The target was a DUF1830 domain-containing protein from Cyanophyceae.

Target sequence: MNSLSSQASPKNLCCYVNSTRHIQIARIIDVPNWYFERVVFPGERLMFEAPLEAHLEIHTGSMASAILMDTIPCERLRVRSSVSAASL

Starting nanobody, numbered sequentially along the chain: EVQLVESGGGLVQPGRSLTLSCAASGFTVSTYLMGWYRQAPGKQRELVAAIWEDRRNYADSVKGRFTISRDNAKNSIYLQMNSLRPEDTALYYCARWGFRSGESLHLYWGQGTQVTVSS

Predicted complex (target, then binder):
Amino acid sequence: MNSLSSQASPKNLCCYVNSTRHIQIARIIDVPNWYFERVVFPGERLMFEAPLEAHLEIHTGSMASAILMDTIPCERLRVRSSVSAASL
Amino acid sequence: EVQLVESGGGLVQPGRSLTLSCAASGFTVSTYLMGWYRQAPGKQRELVAAIWEDRRNYADSVKGRFTISRDNAKNSIYLQMNSLRPEDTALYYCARWGFRSGESLHLYWGQGTQVTVSS
Repeated sequence: MNSLSSQASPKNLCCYVNSTRHIQIARIIDVPNWYFERVVFPGERLMFEAPLEAHLEIHTGSMASAILMDTIPCERLRVRSSVSAASL
Repeated sequence: EVQLVESGGGLVQPGRSLTLSCAASGFTVSTYLMGWYRQAPGKQRELVAAIWEDRRNYADSVKGRFTISRDNAKNSIYLQMNSLRPEDTALYYCARWGFRSGESLHLYWGQGTQVTVSS
């Protein structure tokens, strides 16, 4: 069975929207022993679970090299659930 | 060594079709974000189409006319261009993003293949 991990903070549902015309790479690298990286096409929604203390980095592939566009606390991306599975 | 070789460009009349090919070496195309950019004279290079796993994305100006595809056995990507217009005239580049865990994002380009749409 899954062993208990000391770095497994509670994860929350988050949503990020790439409102730009550029392809973006969204990644989280500031959580010990946990790594998250996704391609986000122009206009796409990215739904993901992450610890609220994590920061989502947004990188874009422009002409010469990657440019860090933004660093967003995941708590600002949190999707508030109006219903839990247990209380319908 | 990463190499991208574009081919299939040419002079075509408006409304015709053309297929571009990009042969890749030094890496496996299916494990990277791949795409096509184009650059008309005096303009910035712009994204035309991209493919990642089973997802595809297109610039609004080409949506419904262009189709990107990947052939893993030939380690190649393609751009099918239908209903070509004069404004599609450009140097077309195959591109790969440096999209590995922990890497800086970096675009690799081929030499480009010229597409000219003219009467």

All structures and effects on binding described here were predicted computationally, and none was measured.

In round 1, binder tryptophan 97 in CDR3 was changed to aspartate, and predicted affinity fell. The tryptophan had packed against target Ile23 and Gly61, whereas the variant could not be placed reliably. A small, charged side chain was probably a poor substitute for a broad ring on this nonpolar surface. The starting design remained the parent, the best design so far and the basis for further edits.

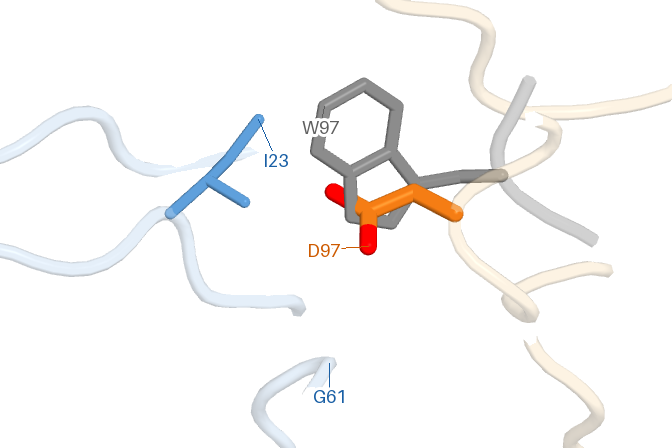
Tryptophan 97 to aspartate, with the old side chain in gray, the new one in orange, and target Ile23 and Gly61 in blue. Each close-up shows one of several predicted models, with close polar atoms joined by dashes; the text follows the consensus of the predictions, so the two can differ.

Round 2 combined leucine 33 to tyrosine in CDR1 with histidine 106 to tyrosine in CDR3. The modelled interface deteriorated. Binder Leu33 had rested on target Ile23 and Val39, while His106 only grazed target Ala66. The variant had no dependable pose; crowding at position 33 was a plausible cause, but the edits were not separated.

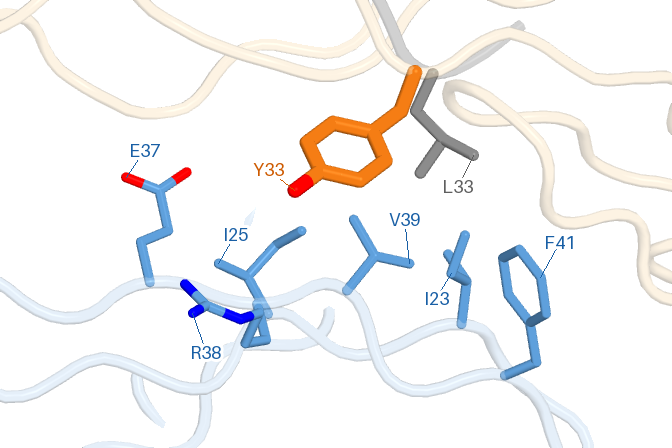
Leucine 33 to tyrosine, with target residues including Ile23, Val39 and Phe41.

Round 3 changed alanine 50 to leucine in CDR2, with tryptophan 97 to valine and arginine 100 to histidine in CDR3, and predicted affinity fell. In the parent, Ala50 lightly touched target Ile23 and Phe41, and Arg100 had no consistent partner. The variant's placement was uncertain. Valine may have been too small to span target Ile23 and Gly61, although the other edits could also have contributed.

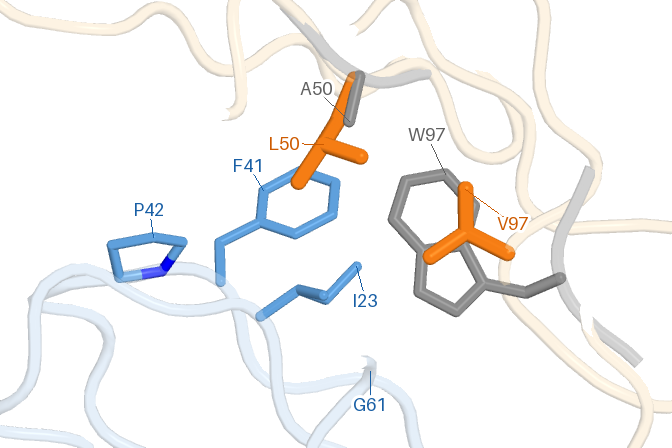
Tryptophan 97 to valine and alanine 50 to leucine, with target Ile23, Phe41, Pro42 and Gly61.

Leucine 105 to proline in CDR3, tested in round 4, left predicted affinity essentially unchanged. The leucine had packed against target Ile25, His59 and Ala66, and the proline lay against Arg27 and His59. One set of contacts apparently compensated for the other, and the parent was kept.

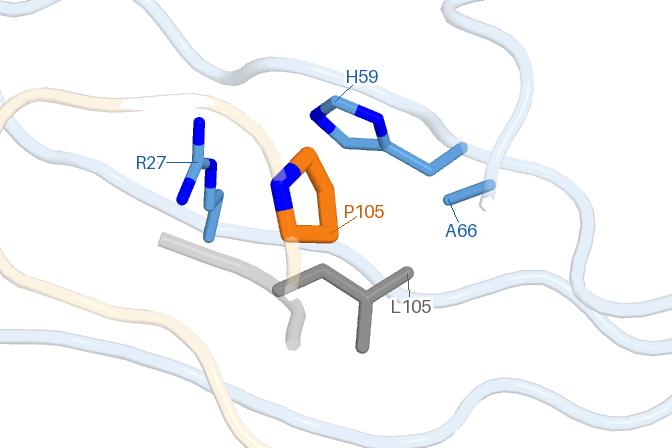
Leucine 105 to proline near target Arg27, His59 and Ala66, with the parent overlaid on the new pose.

In round 5, two CDR3 edits, glutamate 103 to tyrosine and histidine 106 to methionine, made little difference to the modelled interface. The backbone hydrogen bond from binder Glu103 to target Arg27 disappeared, as did the marginal contact of position 106 with target Ala66. Neither new residue engaged the target steadily, suggesting that these contacts were dispensable. The edits were not retained.

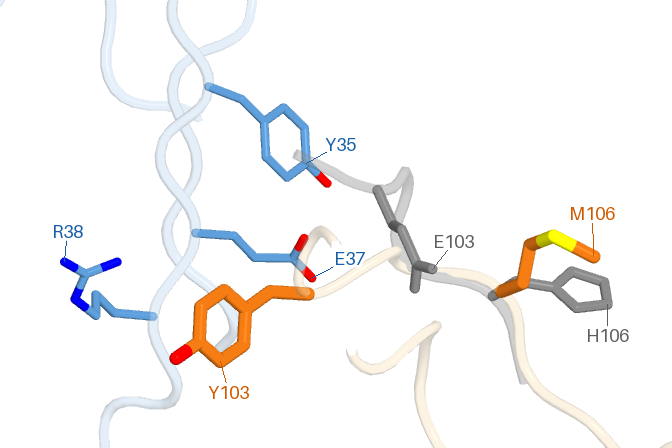
Glutamate 103 to tyrosine and histidine 106 to methionine, with target Tyr35, Glu37 and Arg38 and the parent overlaid on the new pose.

Round 6 changed arginine 55 to tyrosine in CDR2, and predicted affinity fell. The arginine had formed a salt bridge with target Glu44, hydrogen-bonded to the backbone of Val39 and packed against Phe41. No convincing pose emerged with tyrosine, which offers a packing surface but lacks the positive charge that presumably suited this site.

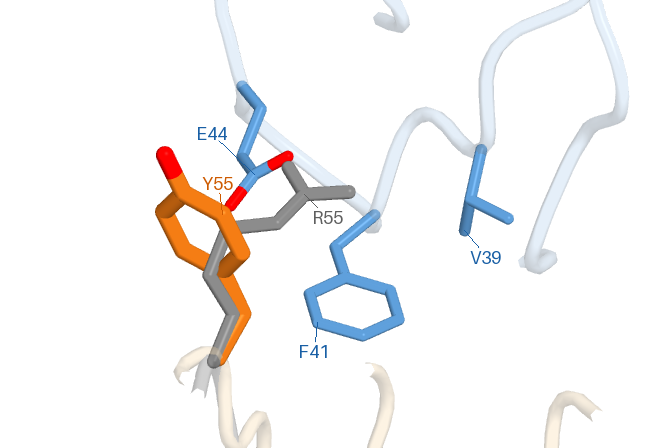
Arginine 55 to tyrosine near target Val39, Phe41 and Glu44, with the variant overlaid on the parent's pose.

Round 7 paired tryptophan 52 to tyrosine in CDR2 with leucine 107 to tyrosine in CDR3. The modelled interface improved. Binder Tyr52 kept the contact with target Val39 and added Phe41, while position 107 moved from target Gly61 to Ala64, Ser65 and Ala66. Binder Phe99 also gained packing against target His59. A better aromatic fit beside Phe41 or wider coverage of the target loop could have been responsible. This variant became the parent.

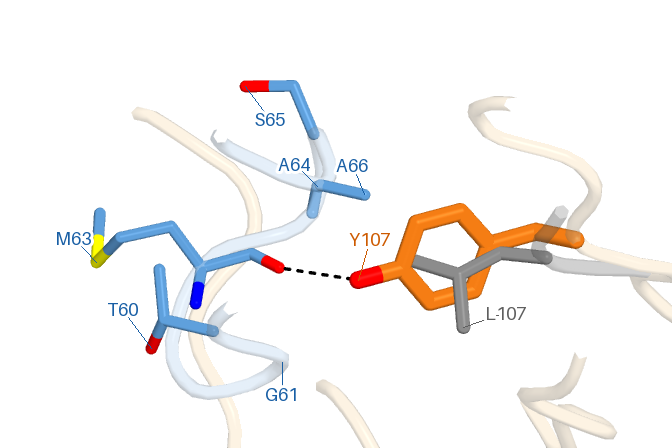
Leucine 107 to tyrosine near target Gly61, Ala64, Ser65 and Ala66, with the parent overlaid on the new pose.

With leucine 105 to histidine in round 8, predicted affinity stayed about level. In this parent the leucine packed against target Ala66, whereas the histidine only brushed Ile25 and Arg27. Close packing at position 105 seemed to matter little in this background, and the edit was set aside.

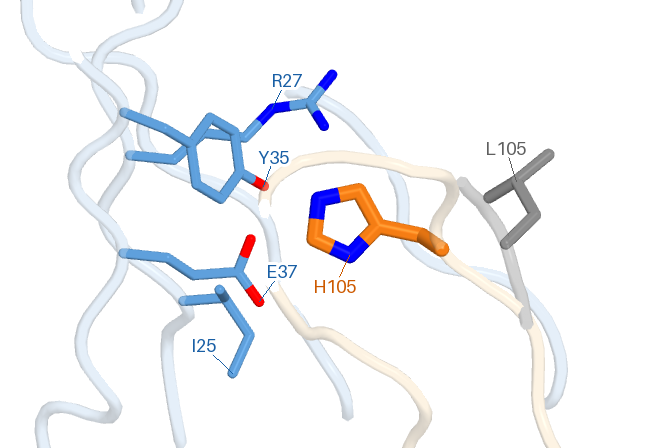
Leucine 105 to histidine with target Ile25, Arg27, Tyr35 and Glu37, and the parent overlaid on the new pose.

In round 9, asparagine 57 in CDR2 was changed to aspartate, and predicted affinity rose. The asparagine had packed against target Phe41 alone; the aspartate also reached Ile23 and Pro42, although binder Tyr107 lost its contact with target Ser65. Because asparagine and aspartate are similar in size, charge may have mattered, perhaps through attraction to nearby target Arg21, though no salt bridge was seen. Asp57 was carried forward.

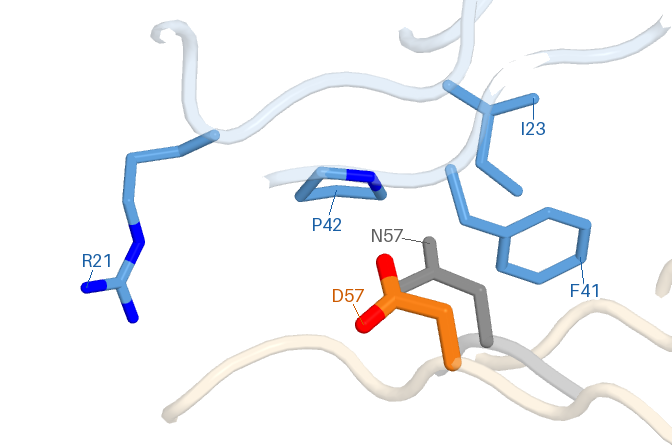
Asparagine 57 to aspartate, with target Arg21, Ile23, Phe41 and Pro42.

Round 10 introduced arginine 56 to threonine in CDR2, together with glycine 98 to serine and tyrosine 107 to leucine in CDR3. The modelled interface improved greatly. Position 56 still only grazed target Phe41, and position 98 lost a faint contact with target Ile25. The restored Leu107 gave up the tyrosine's hydrogen bond to the target Gly61 backbone, kept its packing against Gly61 and Ala64, and added Ser65. Elsewhere, binder Trp97 gained target Thr60, and binder Leu47 lost a backbone hydrogen bond with target Ser62. These modest shifts did not readily explain so large a gain, and no single edit could be credited. All three passed into the new parent.

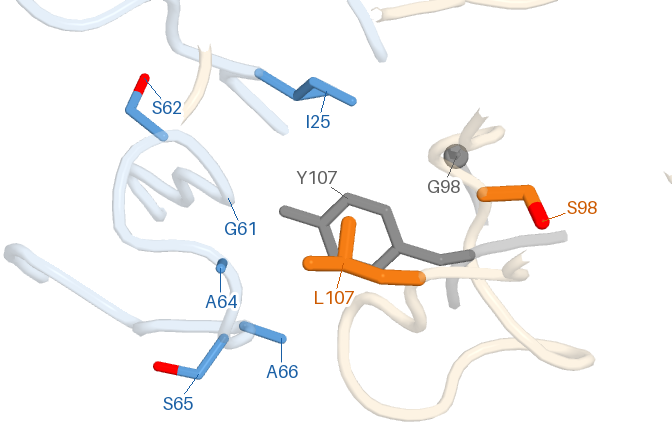
Tyrosine 107 to leucine and glycine 98 to serine, with target residues including Ile25, Gly61, Ala64 and Ser65.

After aspartate 57 to alanine and, in CDR3, serine 104 to proline in round 11, predicted affinity fell sharply. Ala57 retained target Ile23 and Phe41 but lost Pro42, while position 104 stayed in marginal contact with target Arg27. Binder Arg55 lost its hydrogen bond to target Val39 and its packing against Glu44, and binder Trp97 lost target Ile23. New contacts of binder Leu33 with target Ile25 and binder Leu105 with target Arg27 apparently did not compensate. Either the missing carboxylate or a stiffer CDR3 could have unsettled the interface.

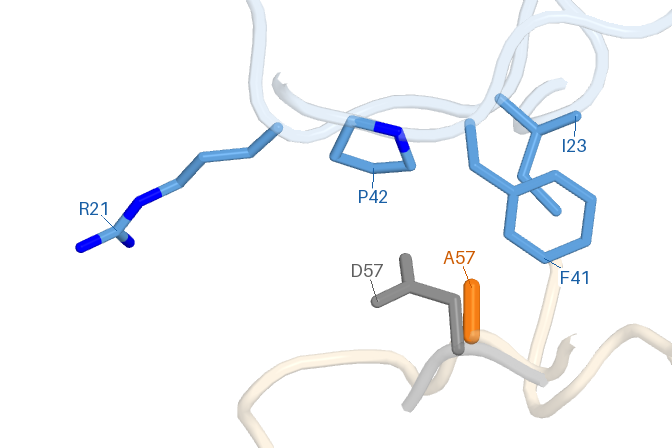
Aspartate 57 to alanine, with target Arg21, Ile23, Phe41 and Pro42.

Round 12 combined leucine 33 to asparagine, arginine 55 to glutamate and, in CDR3, glycine 102 to glutamate. The modelled interface deteriorated severely, leaving no reliable pose. Binder Gly102 had only skimmed target Arg27 and Ile29. Likelier causes were a polar amide facing target Ile23 and Val39, and a negative charge where arginine had paired with target Glu44.

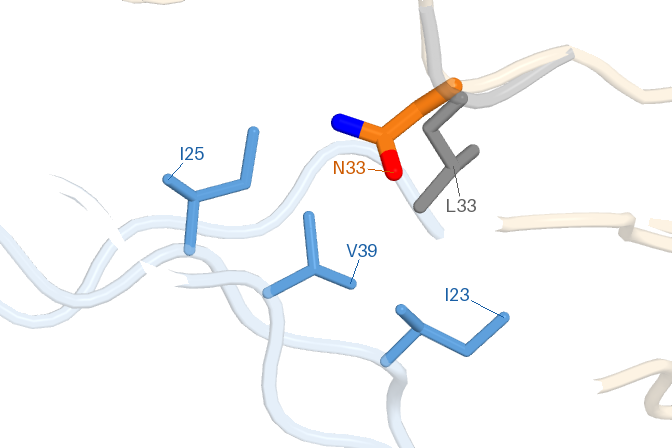
Leucine 33 to asparagine near target Ile23, Ile25 and Val39, with the variant overlaid on the parent's pose.

Round 13 tested aspartate 57 to leucine alone, and predicted affinity fell steeply. Leucine contacted the same target residues, Ile23, Phe41 and Pro42, but binder Leu33 lost target Val39, and binder framework residues Tyr37 and Arg45 lost target Ala64. Together with round 9, this suggested that the position favored a short, acidic side chain despite its nonpolar partners.

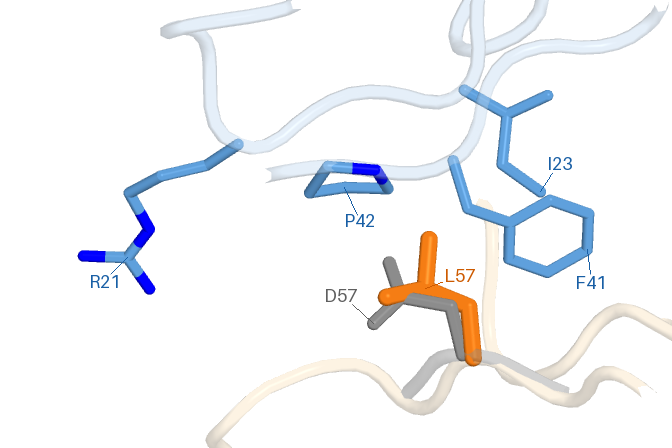
Aspartate 57 to leucine, with target Arg21, Ile23, Phe41 and Pro42.

Arginine 55 to serine and leucine 105 to serine, made together in round 14, caused a large fall in predicted affinity. The binder could no longer be positioned with confidence. Serine was probably too short to replace either the arginine's bonds to target Val39 and Glu44 or the leucine's packing, which in this parent involved target His59, Thr60 and Ala66.

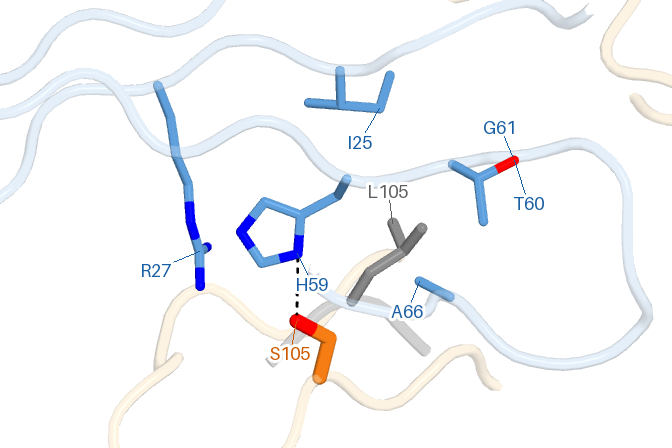
Leucine 105 to serine, with target residues including His59, Thr60 and Ala66.

In round 15, the edits were threonine 56 to glutamate, tryptophan 97 to aspartate and leucine 105 to glutamine. The modelled interface deteriorated greatly, and the pose became uncertain. Binder Thr56 had scarcely met target Phe41, but Trp97 had covered target Ile23, Ile25, Thr60 and Gly61, next to the patch under binder Leu105. Making both hydrophobic residues polar probably removed much of that packing, consistent with round 1.

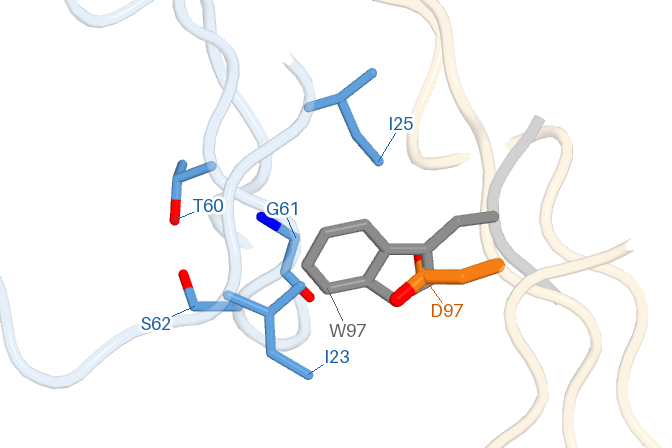
Tryptophan 97 to aspartate, with target Ile23, Ile25, Thr60, Gly61 and Ser62.

Round 16 changed arginine 55 to tryptophan, aspartate 57 to tyrosine and leucine 105 to methionine. Predicted affinity fell far below the parent's, and no trustworthy pose was obtained. Methionine was a conservative replacement beside target His59, Thr60 and Ala66. Exchanging both charged CDR2 residues around target Phe41 for bulky rings seemed the likelier cause, though this was not isolated.

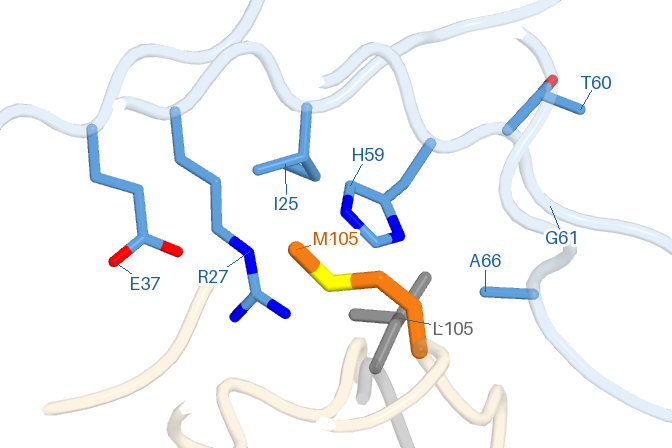
Leucine 105 to methionine, with target residues including Arg27, His59, Thr60 and Ala66.

With arginine 55 to methionine, glycine 102 to tryptophan and leucine 107 to glutamine in round 17, the modelled interface deteriorated sharply. The variant lacked a well-defined placement. Methionine could not form the salt bridge to target Glu44, tryptophan added bulk near target Arg27 and Ile29, and glutamine put a polar group where leucine had lain against target Gly61, Ala64 and Ser65. Any of these might have contributed.

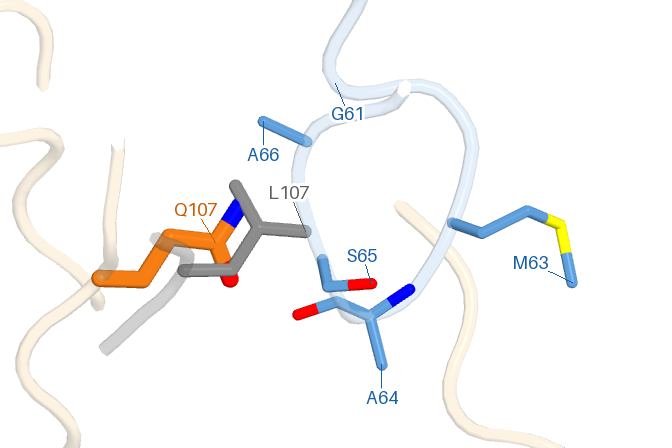
Leucine 107 to glutamine, with target Gly61, Met63, Ala64, Ser65 and Ala66.

Round 18 paired threonine 56 to arginine with leucine 105 to serine, and predicted affinity fell by a wide margin. Position 56 remained barely in contact with target Phe41. Ser105 only brushed target Arg27, His59 and Ala66, in place of the leucine's packing against His59, Thr60 and Ala66. Binder Tyr37, Trp97 and Leu107 also lost target Ala64, Ile23 and Gly61, respectively. Leu105 may have mattered more here than in the parents that tolerated proline or histidine, but the return of Arg56 could also have been responsible.

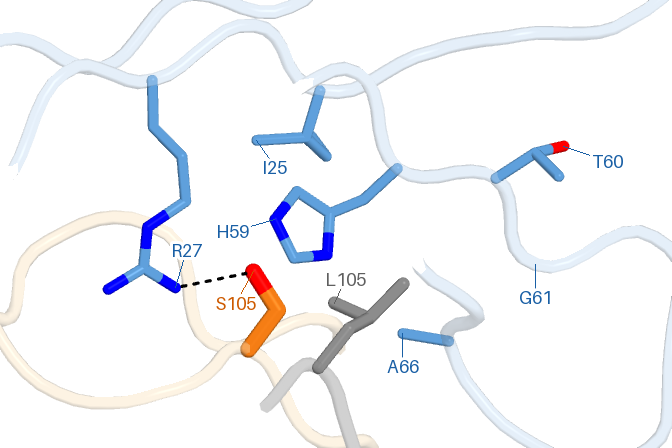
Leucine 105 to serine, with target Ile25, Arg27, His59, Thr60, Gly61 and Ala66.

The best design overall came from round 10 and differed from the start by Tyr52, Thr56, Asp57 and Ser98. Its interface was modelled with confidence, and its predicted affinity was far higher than that of the starting nanobody.

Final sequence: EVQLVESGGGLVQPGRSLTLSCAASGFTVSTYLMGWYRQAPGKQRELVAAIYEDRTDYADSVKGRFTISRDNAKNSIYLQMNSLRPEDTALYYCARWSFRSGESLHLYWGQGTQVTVSS

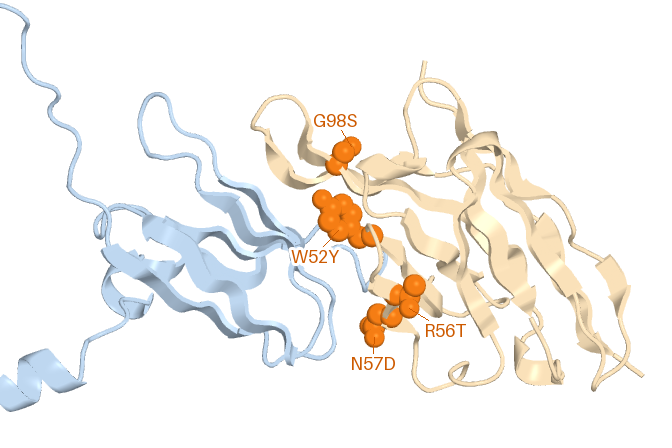
The final complex, with the target in pale blue, the binder in pale orange and side chains that differ from the start as orange spheres.

The predictions favored a binder that combined broad hydrophobic packing with two charged CDR2 residues. Single edits gave the clearest support to a large aromatic at position 97 over target Ile23, Ile25, Thr60 and Gly61, an arginine at 55 reaching target Glu44 and the Val39 backbone, and an aspartate at 57 beside target Phe41 and Pro42. Combined edits gave weaker support to leucine at 33 and tyrosine at 52 around target Val39, and to leucines at 105 and 107 along the target stretch from His59 to Ala66. Binder Phe99 and several framework residues added packing but were never varied, while Thr56 and Ser98 accompanied a large gain despite making little contact. The changes to avoid, according to the predictions, were removing the charge at 55 or 57, shrinking Trp97 and, less certainly, making the interface leucines polar.